# A nanobody against a helical site on an integrase-like protein

A tryptophan, with the largest of all side chains, marked a helical stretch of an integrase-like protein from Micrococcaceae. Aromatic and small aliphatic residues followed it, and a loop from near the start of the chain lay alongside. This surface was the target for a nanobody. All structures and binding effects described here were computed by a model, not measured.

Target sequence, possibly a single domain of the protein: MYSDEKRPIIRDTTGLSRSYRFRWWAKYVGYTFFGPADVQPHLNPLEKLKHERALRVLRAHEAAGTPAPQEVVDAARDL

Starting nanobody: QVQLVESGGGLVQAGGSLRLSCAASGSIDDDLAMGWYRQAPGKQRDFLAVIMSSGGAIYADSVKGRFTISRDNAKNTAYLQMNSLKVEDTAVYYCAALGLGDDGTLYWGQGTQVTVSS

The predicted pose of the binder on its target:
């Protein structure tokens, strides 16, 4: 079942290098200023950026054997 | 919340220059991106340039080489230096800003008129 809810921007940066975080922010800024305004959520490049970042953090917790915060689990789910 | 105040617009002859300023105030994150758009009568609002707090900037192809975006992080102020102005640059110029937690929603200034006469 599809939803119009936007993924949260997670605050947990576990496993994210400073280089990755910089490039992520640059893409987020670029898509916001240049990107199409009225795409559906599953096609929205901002939603894809938020999802990929959440998956990276989730995988970092799994590799470390630590529990992921609920915000990370929520942001990583398929919609 | 972020408030944006533009200044520096006005009337200028073709071939001239203007420098626009946008001062940001309120609840400002260290990572605030600041940029400029313009809108001429009867046209869509066009992206011009954006600058990140790191100093990294992105320009629209239409203004690359003529316009330069810069910022003073201590003043939370972005600048748009516009050189070699043409009559077709006549528009209302808008400052826009994005913080990390804003989920793609831009803050907007009220705009400043730039009129280029031949």
């Amino acid at each position: 079942m599809y939803s119009d809810e936007k993924r949260p921007i997670i605050r947990d940066t576990t496993g994210l290098s400073r280089s990755y975080r910089f490039r992520w922010w640059a893409k987020y800024v670029g898509y916001t200023f240049f990107g199409p305004a009225d795409v559906q959520p599953h096609l929205n490049p901002l939603e894809k950026l938020k999802h990929e970042r959440a998956l990276r953090v989730l995988r970092a917790h799994e590799a470390a054997g630590t529990p992921a915060p609920q915000e990370v689990v929520d942001a990583a789910r398929d919609l | 919340q972020v408030q944006l105040v533009e200044s520096g617009g006005g009337l200028v002859q073709a071939g001239g220059s203007l420098r626009l300023s946008c001062a940001a105030s309120g609840s400002i994150d260290d990572d605030l991106a600041m940029g400029w758009y313009r809108q001429a009568p009867g046209k869509q609002r066009d992206f011009l340039a954006v600058i990140m707090s790191s100093g990294g900037a992105i320009y629209a192809d239409s203004v690359k080489g003529r316009f330069t975006i810069s910022r003073d992080n201590a003043k939370n102020t972005a600048y748009l230096q516009m050189n070699s102005l043409k009559v077709e640059d006549t528009a209302v110029y808008y400052c826009a800003a994005l913080g990390l937690g804003d989920d793609g929603t831009l803050y907007w200034g009220q705009g400043t008129q730039v009129t280029v006469s031949s």

Numbering runs sequentially along each chain, not by an antibody scheme, and residues belong to the nanobody unless assigned to the target.

At the start, framework residues Y37 and F47 lay against target F33, with Y37 also hydrogen bonding to its backbone. Among the binding loops, CDR1 met target W25 and V29, CDR2 covered target A26, V29, F33 and F34, and CDR3 reached from the helix to the target's loop. Each variant was made from, and compared with, the best design so far, called the reference.

## CDR3 between the target's helix and loop

The replacement G104->I in CDR3 gave a large predicted loss. The glycine backbone had hydrogen bonded to target Y28, whereas the variant could not be placed reliably on the target. A side chain branched so near the backbone may have crowded this spot or distorted the loop.

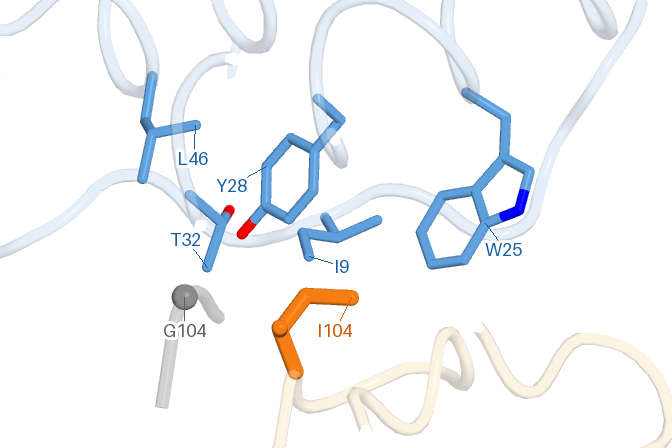
G104->I laid onto the earlier pose, with the old residue gray, the new one orange, and target I9, W25, Y28 and T32 blue. Throughout, dashed lines are the polar contacts of just the one model drawn; only those that persist from model to model count as bonds in the text.

Combining I58->V and Y59->E in CDR2 with L100->D and G104->Y in CDR3 produced a predicted loss. Y104 exchanged the hydrogen bond for packing against target I9, W24, W25 and Y28, while D100 kept target W25 but gave up I9. V58 still met target F34, and position 59 made no lasting contact before or after. Broader contact at 104 was thus not enough to favor the set.

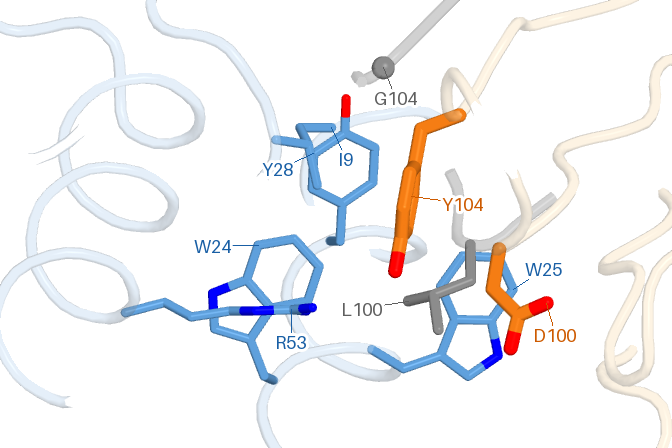
G104->Y and L100->D near target I9, W24, W25 and Y28, with the old binder laid onto the new pose.

A predicted gain followed D102->P and G104->P. P104 rested against target I9, W25 and Y28 in place of the glycine's hydrogen bond, and P102 grazed target I9 and R11, where aspartate had made no stable contact. L100 also reached target V29, although D31 and L98 let go of target W25. Proline offers a compact nonpolar ring and restricts the backbone, so the pair may have held CDR3 in a suitable shape. This variant became the reference.

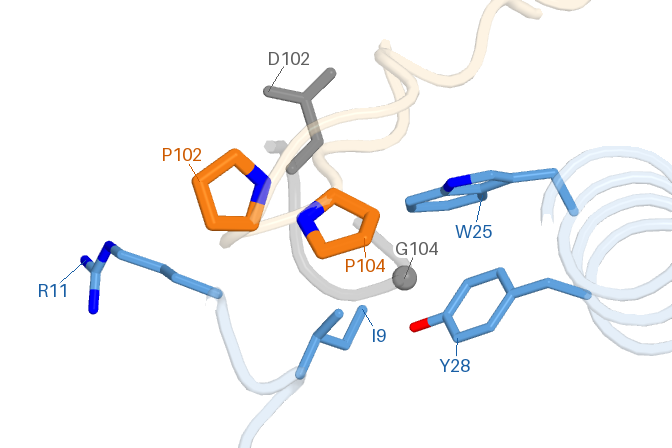
G104->P and D102->P near target I9, R11, W25 and Y28, with the old binder laid onto the new pose.

A33->P in CDR1, together with L98->D, L100->E and G101->T in CDR3, brought a large predicted loss. In the reference, A33 touched target V29, L98 covered target Y28, T32 and F33, and L100 met target W25 and V29. No credible complex emerged. Burying carboxylates against this largely nonpolar surface would be costly, but the proline or threonine could equally have been responsible.

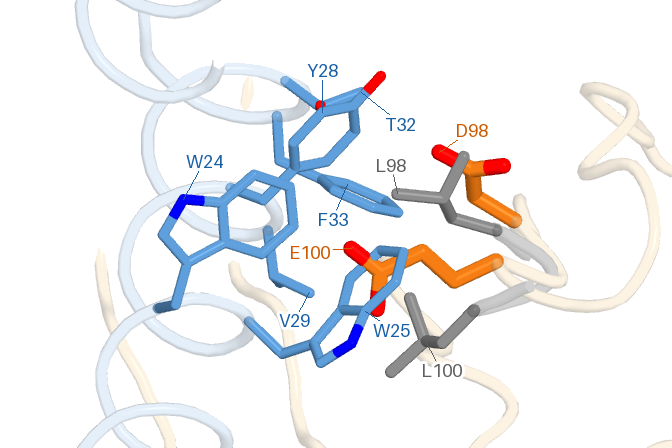
L98->D and L100->E laid onto the earlier pose, beside target W25, Y28, V29, T32 and F33.

On its own, G101->P caused a large predicted loss. G101 had only brushed target I9 and W25, so its contacts hardly explained why the variant found no dependable binding position. Glycine can adopt backbone angles that other residues resist, and the loop probably relied on that freedom.

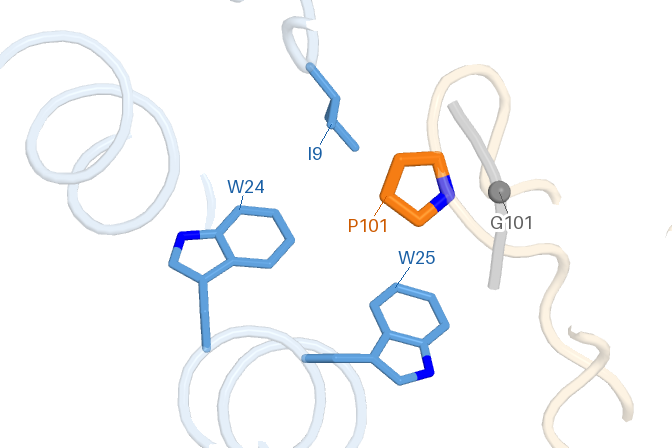
G101->P beside target I9, W24 and W25.

The set A33->F, G101->K and P102->Y also led to a large predicted loss. Bulky side chains replaced a methyl group against target V29 and two compact residues skimming target I9, leaving the arrangement of the complex uncertain. Crowding was plausible, though removal of the glycine might have sufficed.

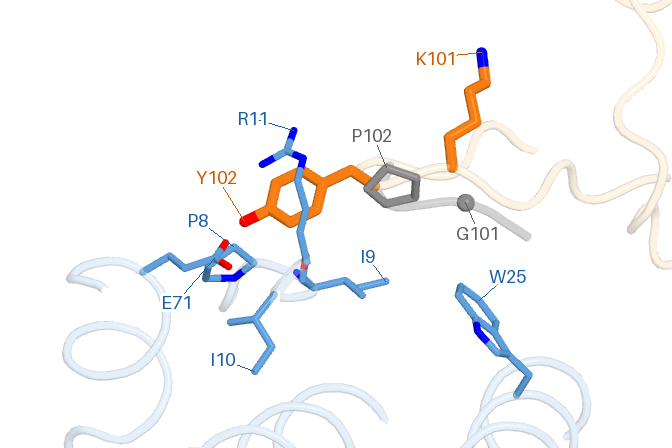
P102->Y and G101->K laid onto the earlier pose, near target P8, I9, R11 and W25.

## CDR2 and CDR3 on either side of the tryptophan

M52->L and G56->Y in CDR2, with D103->Y in CDR3, yielded a predicted gain. L52 retained target A26 and V29 but not the methionine's contact with target W25. Positions 56 and 103, previously without lasting contacts, now engaged the edges of the site: Y56 lay against target F22 and A26, and Y103 against target P8. Aromatic rings suit both phenylalanine and proline as partners, although no replacement could be credited separately. All three entered the reference.

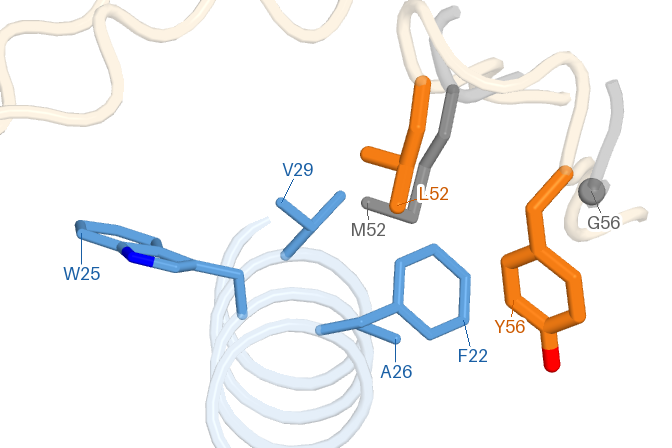
M52->L and G56->Y with target F22, W25, A26 and V29.

A large predicted loss came from G101->T alone. Threonine grazed target R11 instead of I9 and W25. Nearby, L100 lost target V29 and P104 lost target W25, and new contacts from D31, L52 and L98 to that tryptophan did not compensate. Such widespread shifts suggested that a side chain at 101 reshaped the loop.

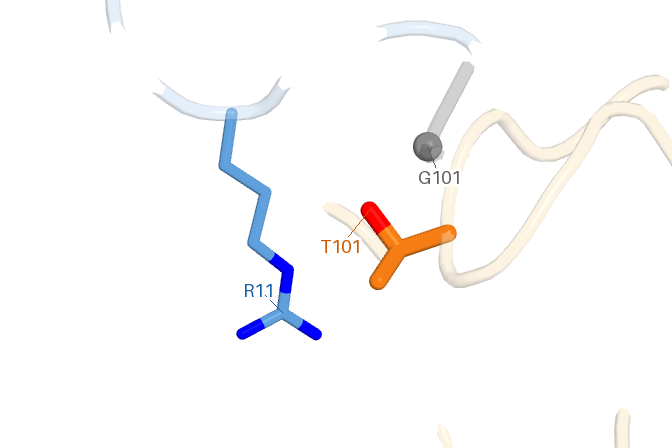
G101->T beside target R11.

Pairing L98->R with L100->F resulted in a large predicted loss. Between them, the leucines had covered target W25, Y28, V29, T32 and F33, and without them no trustworthy fit was found. Arginine would bring charge into this hydrophobic patch, while a rigid phenyl ring might not fit where leucine had.

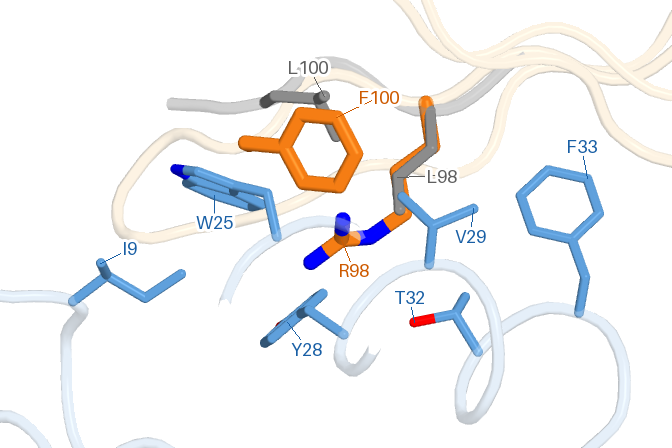
L98->R and L100->F laid onto the earlier pose, facing target W25, Y28, V29, T32 and F33.

With V50->M in CDR2 and L100->V and P102->D in CDR3, the predicted loss was again large. In the reference, V50 sat against target V29 and F33, L100 met target W25 and V29, and P102 by now shared a backbone hydrogen bond with target I9. The variant's placement was unresolved. Methionine may have overfilled its space, or the CDR3 replacements may have loosened that loop.

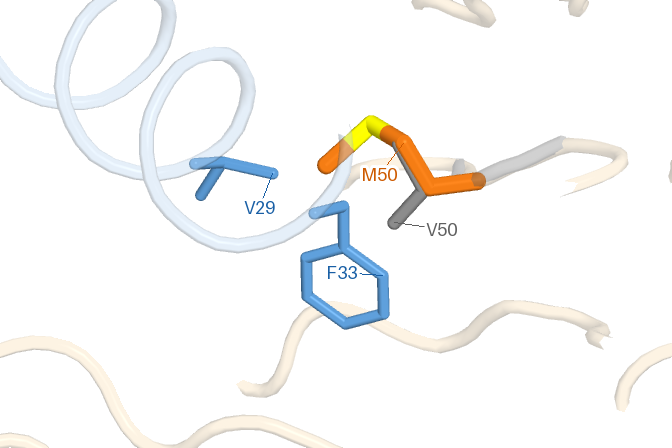
V50->M laid onto the earlier pose, next to target V29 and F33.

G101->S combined with the reversion P104->G gave a predicted loss. G104 made only glancing contact with target I9 and Y28, where proline had packed against both and against target W25. S101 just reached target I9. The thinner packing was consistent with a useful role for P104, but the serine could also have accounted for the result.

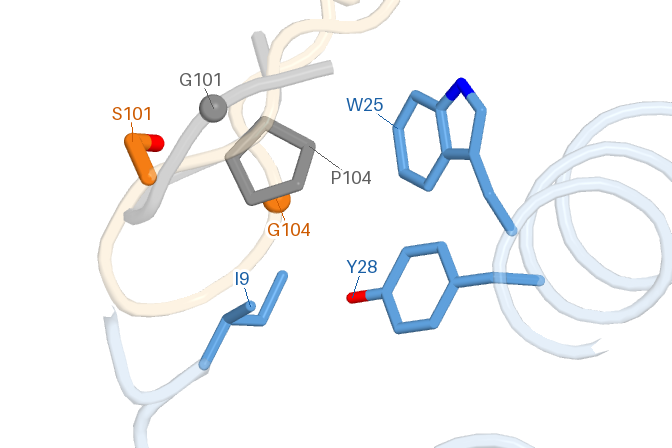
P104->G and G101->S with target I9, W25 and Y28.

## CDR2 along the helix

The variant carrying L52->Y and P102->I showed a large predicted loss. L52 had fitted against target A26 and V29, and P102 had bonded to the backbone of target I9. No convincing complex remained. Small target side chains let a binder approach the helix closely, which may have left too little room for tyrosine, though its effect was not isolated.

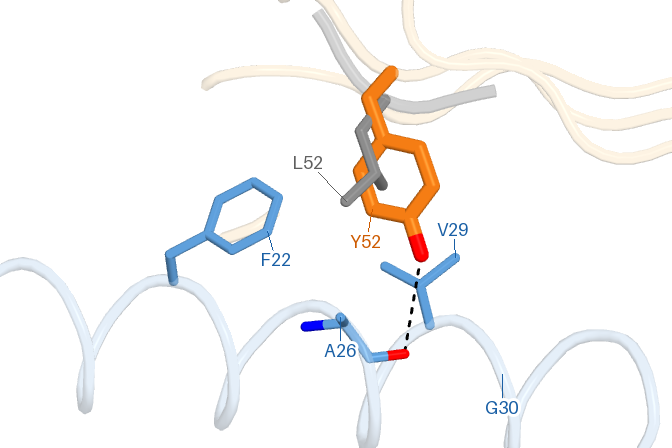
L52->Y beside target F22, A26, V29 and G30.

For L52->P alone, the outcome was a large predicted loss. The contacts with target A26 and V29 gave way to an ill-defined binding mode. Proline lacks both leucine's reach and a backbone amide hydrogen, so it could have removed packing and disturbed CDR2 at once.

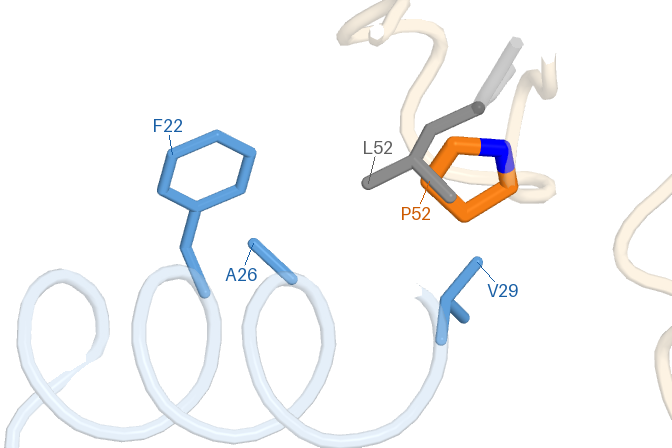
L52->P beside target F22, A26 and V29.

Together, L52->Y, L98->Y and P104->L incurred a large predicted loss. Each enlarged a side chain already in contact: L52 with target A26 and V29, L98 with target Y28, T32 and F33, and P104 with target I9, W25 and Y28. The variant could not be positioned with any certainty. Since it added no charge, poor shape seemed the likelier cause.

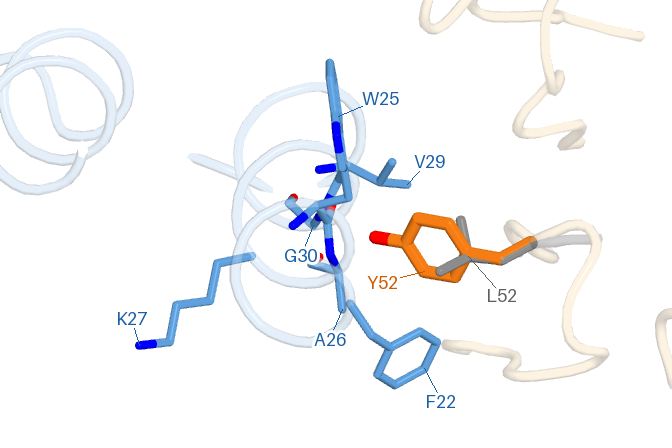
L52->Y laid onto the earlier pose, among target F22, W25, A26, V29 and G30.

The single CDR2 replacement I58->M produced a predicted gain. Isoleucine in this reference only skimmed target A26 and G30, whereas methionine settled against target V29, G30 and F34. A glycine leaves a hollow on a helix surface, and the longer, unbranched side chain apparently reached across it to the nonpolar neighbors. M58 was carried forward.

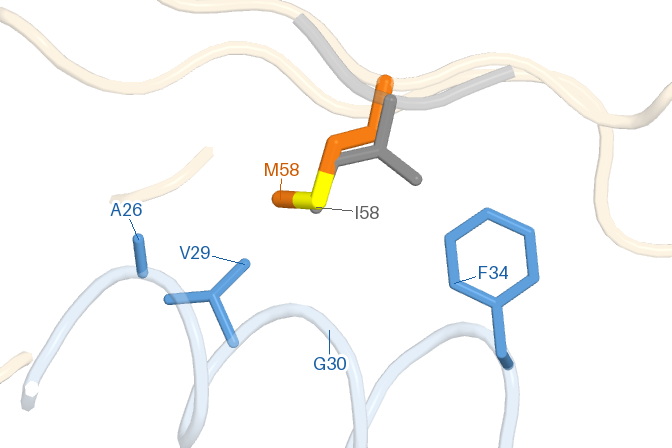
I58->M with target A26, V29, G30 and F34.

## The CDR3 tip and the edges of the site

L100->M with Y103->N left predicted binding essentially unchanged. Methionine preserved the leucine's contacts with target W25 and V29. N103 gave up target P8 for a light touch on R11, and P102 lost its hydrogen bond to target I9. Either these loop contacts contributed little or opposing effects cancelled. The reference was retained.

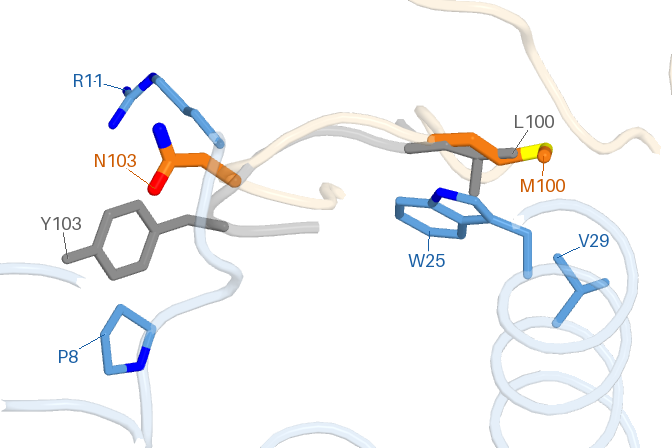
L100->M and Y103->N with target P8, R11, W25 and V29.

Four CDR3 replacements, A96->S, L98->D, G101->N and P102->F, added up to a large predicted loss. A96 had bordered target F33, L98 had covered target Y28, T32 and F33, and P102 had met target I9 and R11. No reliable complex was obtained. Charge at 98 and removal of the glycine at 101 were both plausible causes.

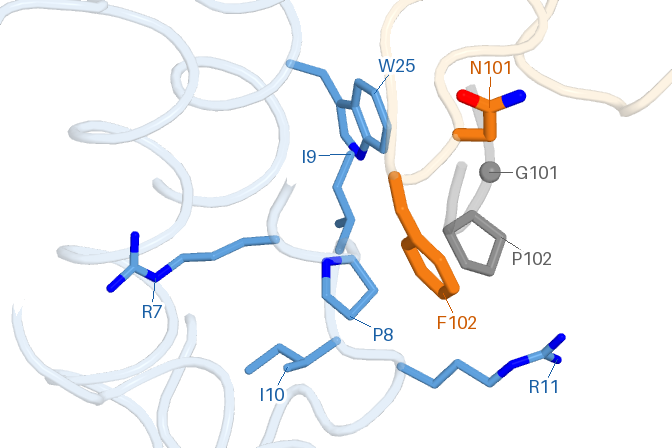
P102->F and G101->N laid onto the earlier pose, near target P8, I9, R11 and W25.

M58->E, Y59->V and P102->N gave a large predicted loss. E58 no longer held target V29, G30 or F34, V59 lost the tyrosine's faint contact with target F34, and L52 slipped off target A26. N102, by contrast, kept the proline's contacts and added a hydrogen bond to the backbone of target I9. The damage therefore seemed to lie in CDR2, where a charged group replaced nonpolar packing.

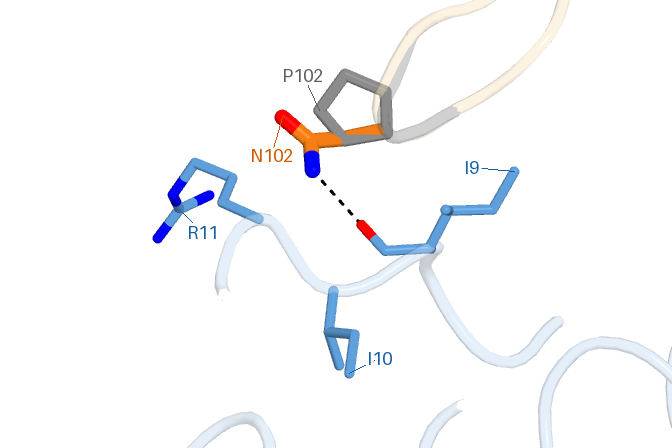
P102->N beside target I9, I10 and R11.

S53->T in CDR2, with G99->L, L100->D and P102->T in CDR3, brought a predicted gain. T102 kept the backbone hydrogen bond to target I9 and leaned on target P8 instead of R11. D100 retained target W25 but lost V29, while A96 closed onto target F33 and L98 regained target W25. Neither T53 nor L99 made lasting contact, so any effect of theirs was probably indirect. The contacts did not single out a cause, and all four replacements were kept.

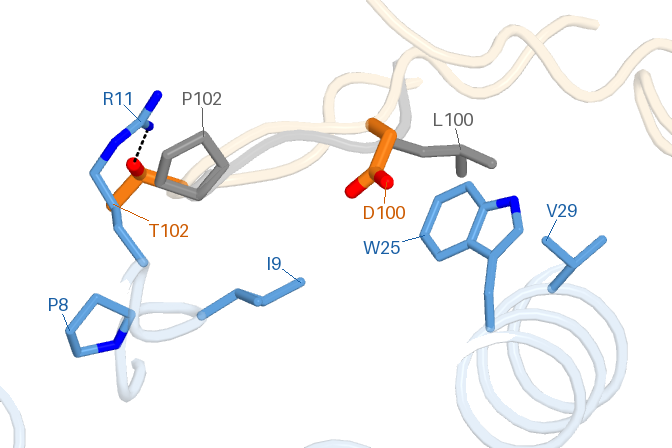
P102->T and L100->D with target P8, I9, R11, W25 and V29.

## The whole interface

That variant was the best overall, with a confidently modelled interface and a large predicted gain over the start. It carried M52->L, S53->T, G56->Y, I58->M, G99->L, L100->D, D102->T, D103->Y and G104->P.

Final nanobody: QVQLVESGGGLVQAGGSLRLSCAASGSIDDDLAMGWYRQAPGKQRDFLAVILTSGYAMYADSVKGRFTISRDNAKNTAYLQMNSLKVEDTAVYYCAALLDGTYPTLYWGQGTQVTVSS

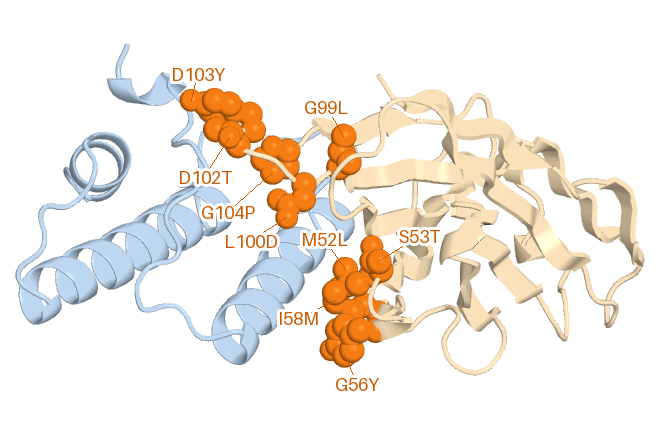
The final complex, with the target pale blue, the binder pale orange, and side chains that differ from the start as orange spheres.

The predictions favored a closely fitted nonpolar surface along the target's helix from F22 to F34. Framework aromatics Y37 and F47, helped by L106, covered target F33, while compact A33, V50 and A96 filled in around target V29 and F33. Leucines at 52 and 98 followed the helix face, and Y56 extended to target F22. Flexible methionine at 58, over target G30, was the only replacement to give a predicted gain by itself.

Toward the target's loop, the predictions favored glycine at 101, a backbone at 102 able to pair with target I9, and proline at 104 against target I9 and Y28. Positions 100 and 103 appeared more tolerant, with leucine, methionine or aspartate at 100 and tyrosine or asparagine at 103 accepted in suitable combinations. The clearest things to avoid were a side chain at 101, proline at 52 and isoleucine at 104. On the weaker evidence of combined replacements, the predictions also disfavored charge at 58 or 98 and added bulk at 33, 50, 52 or 98.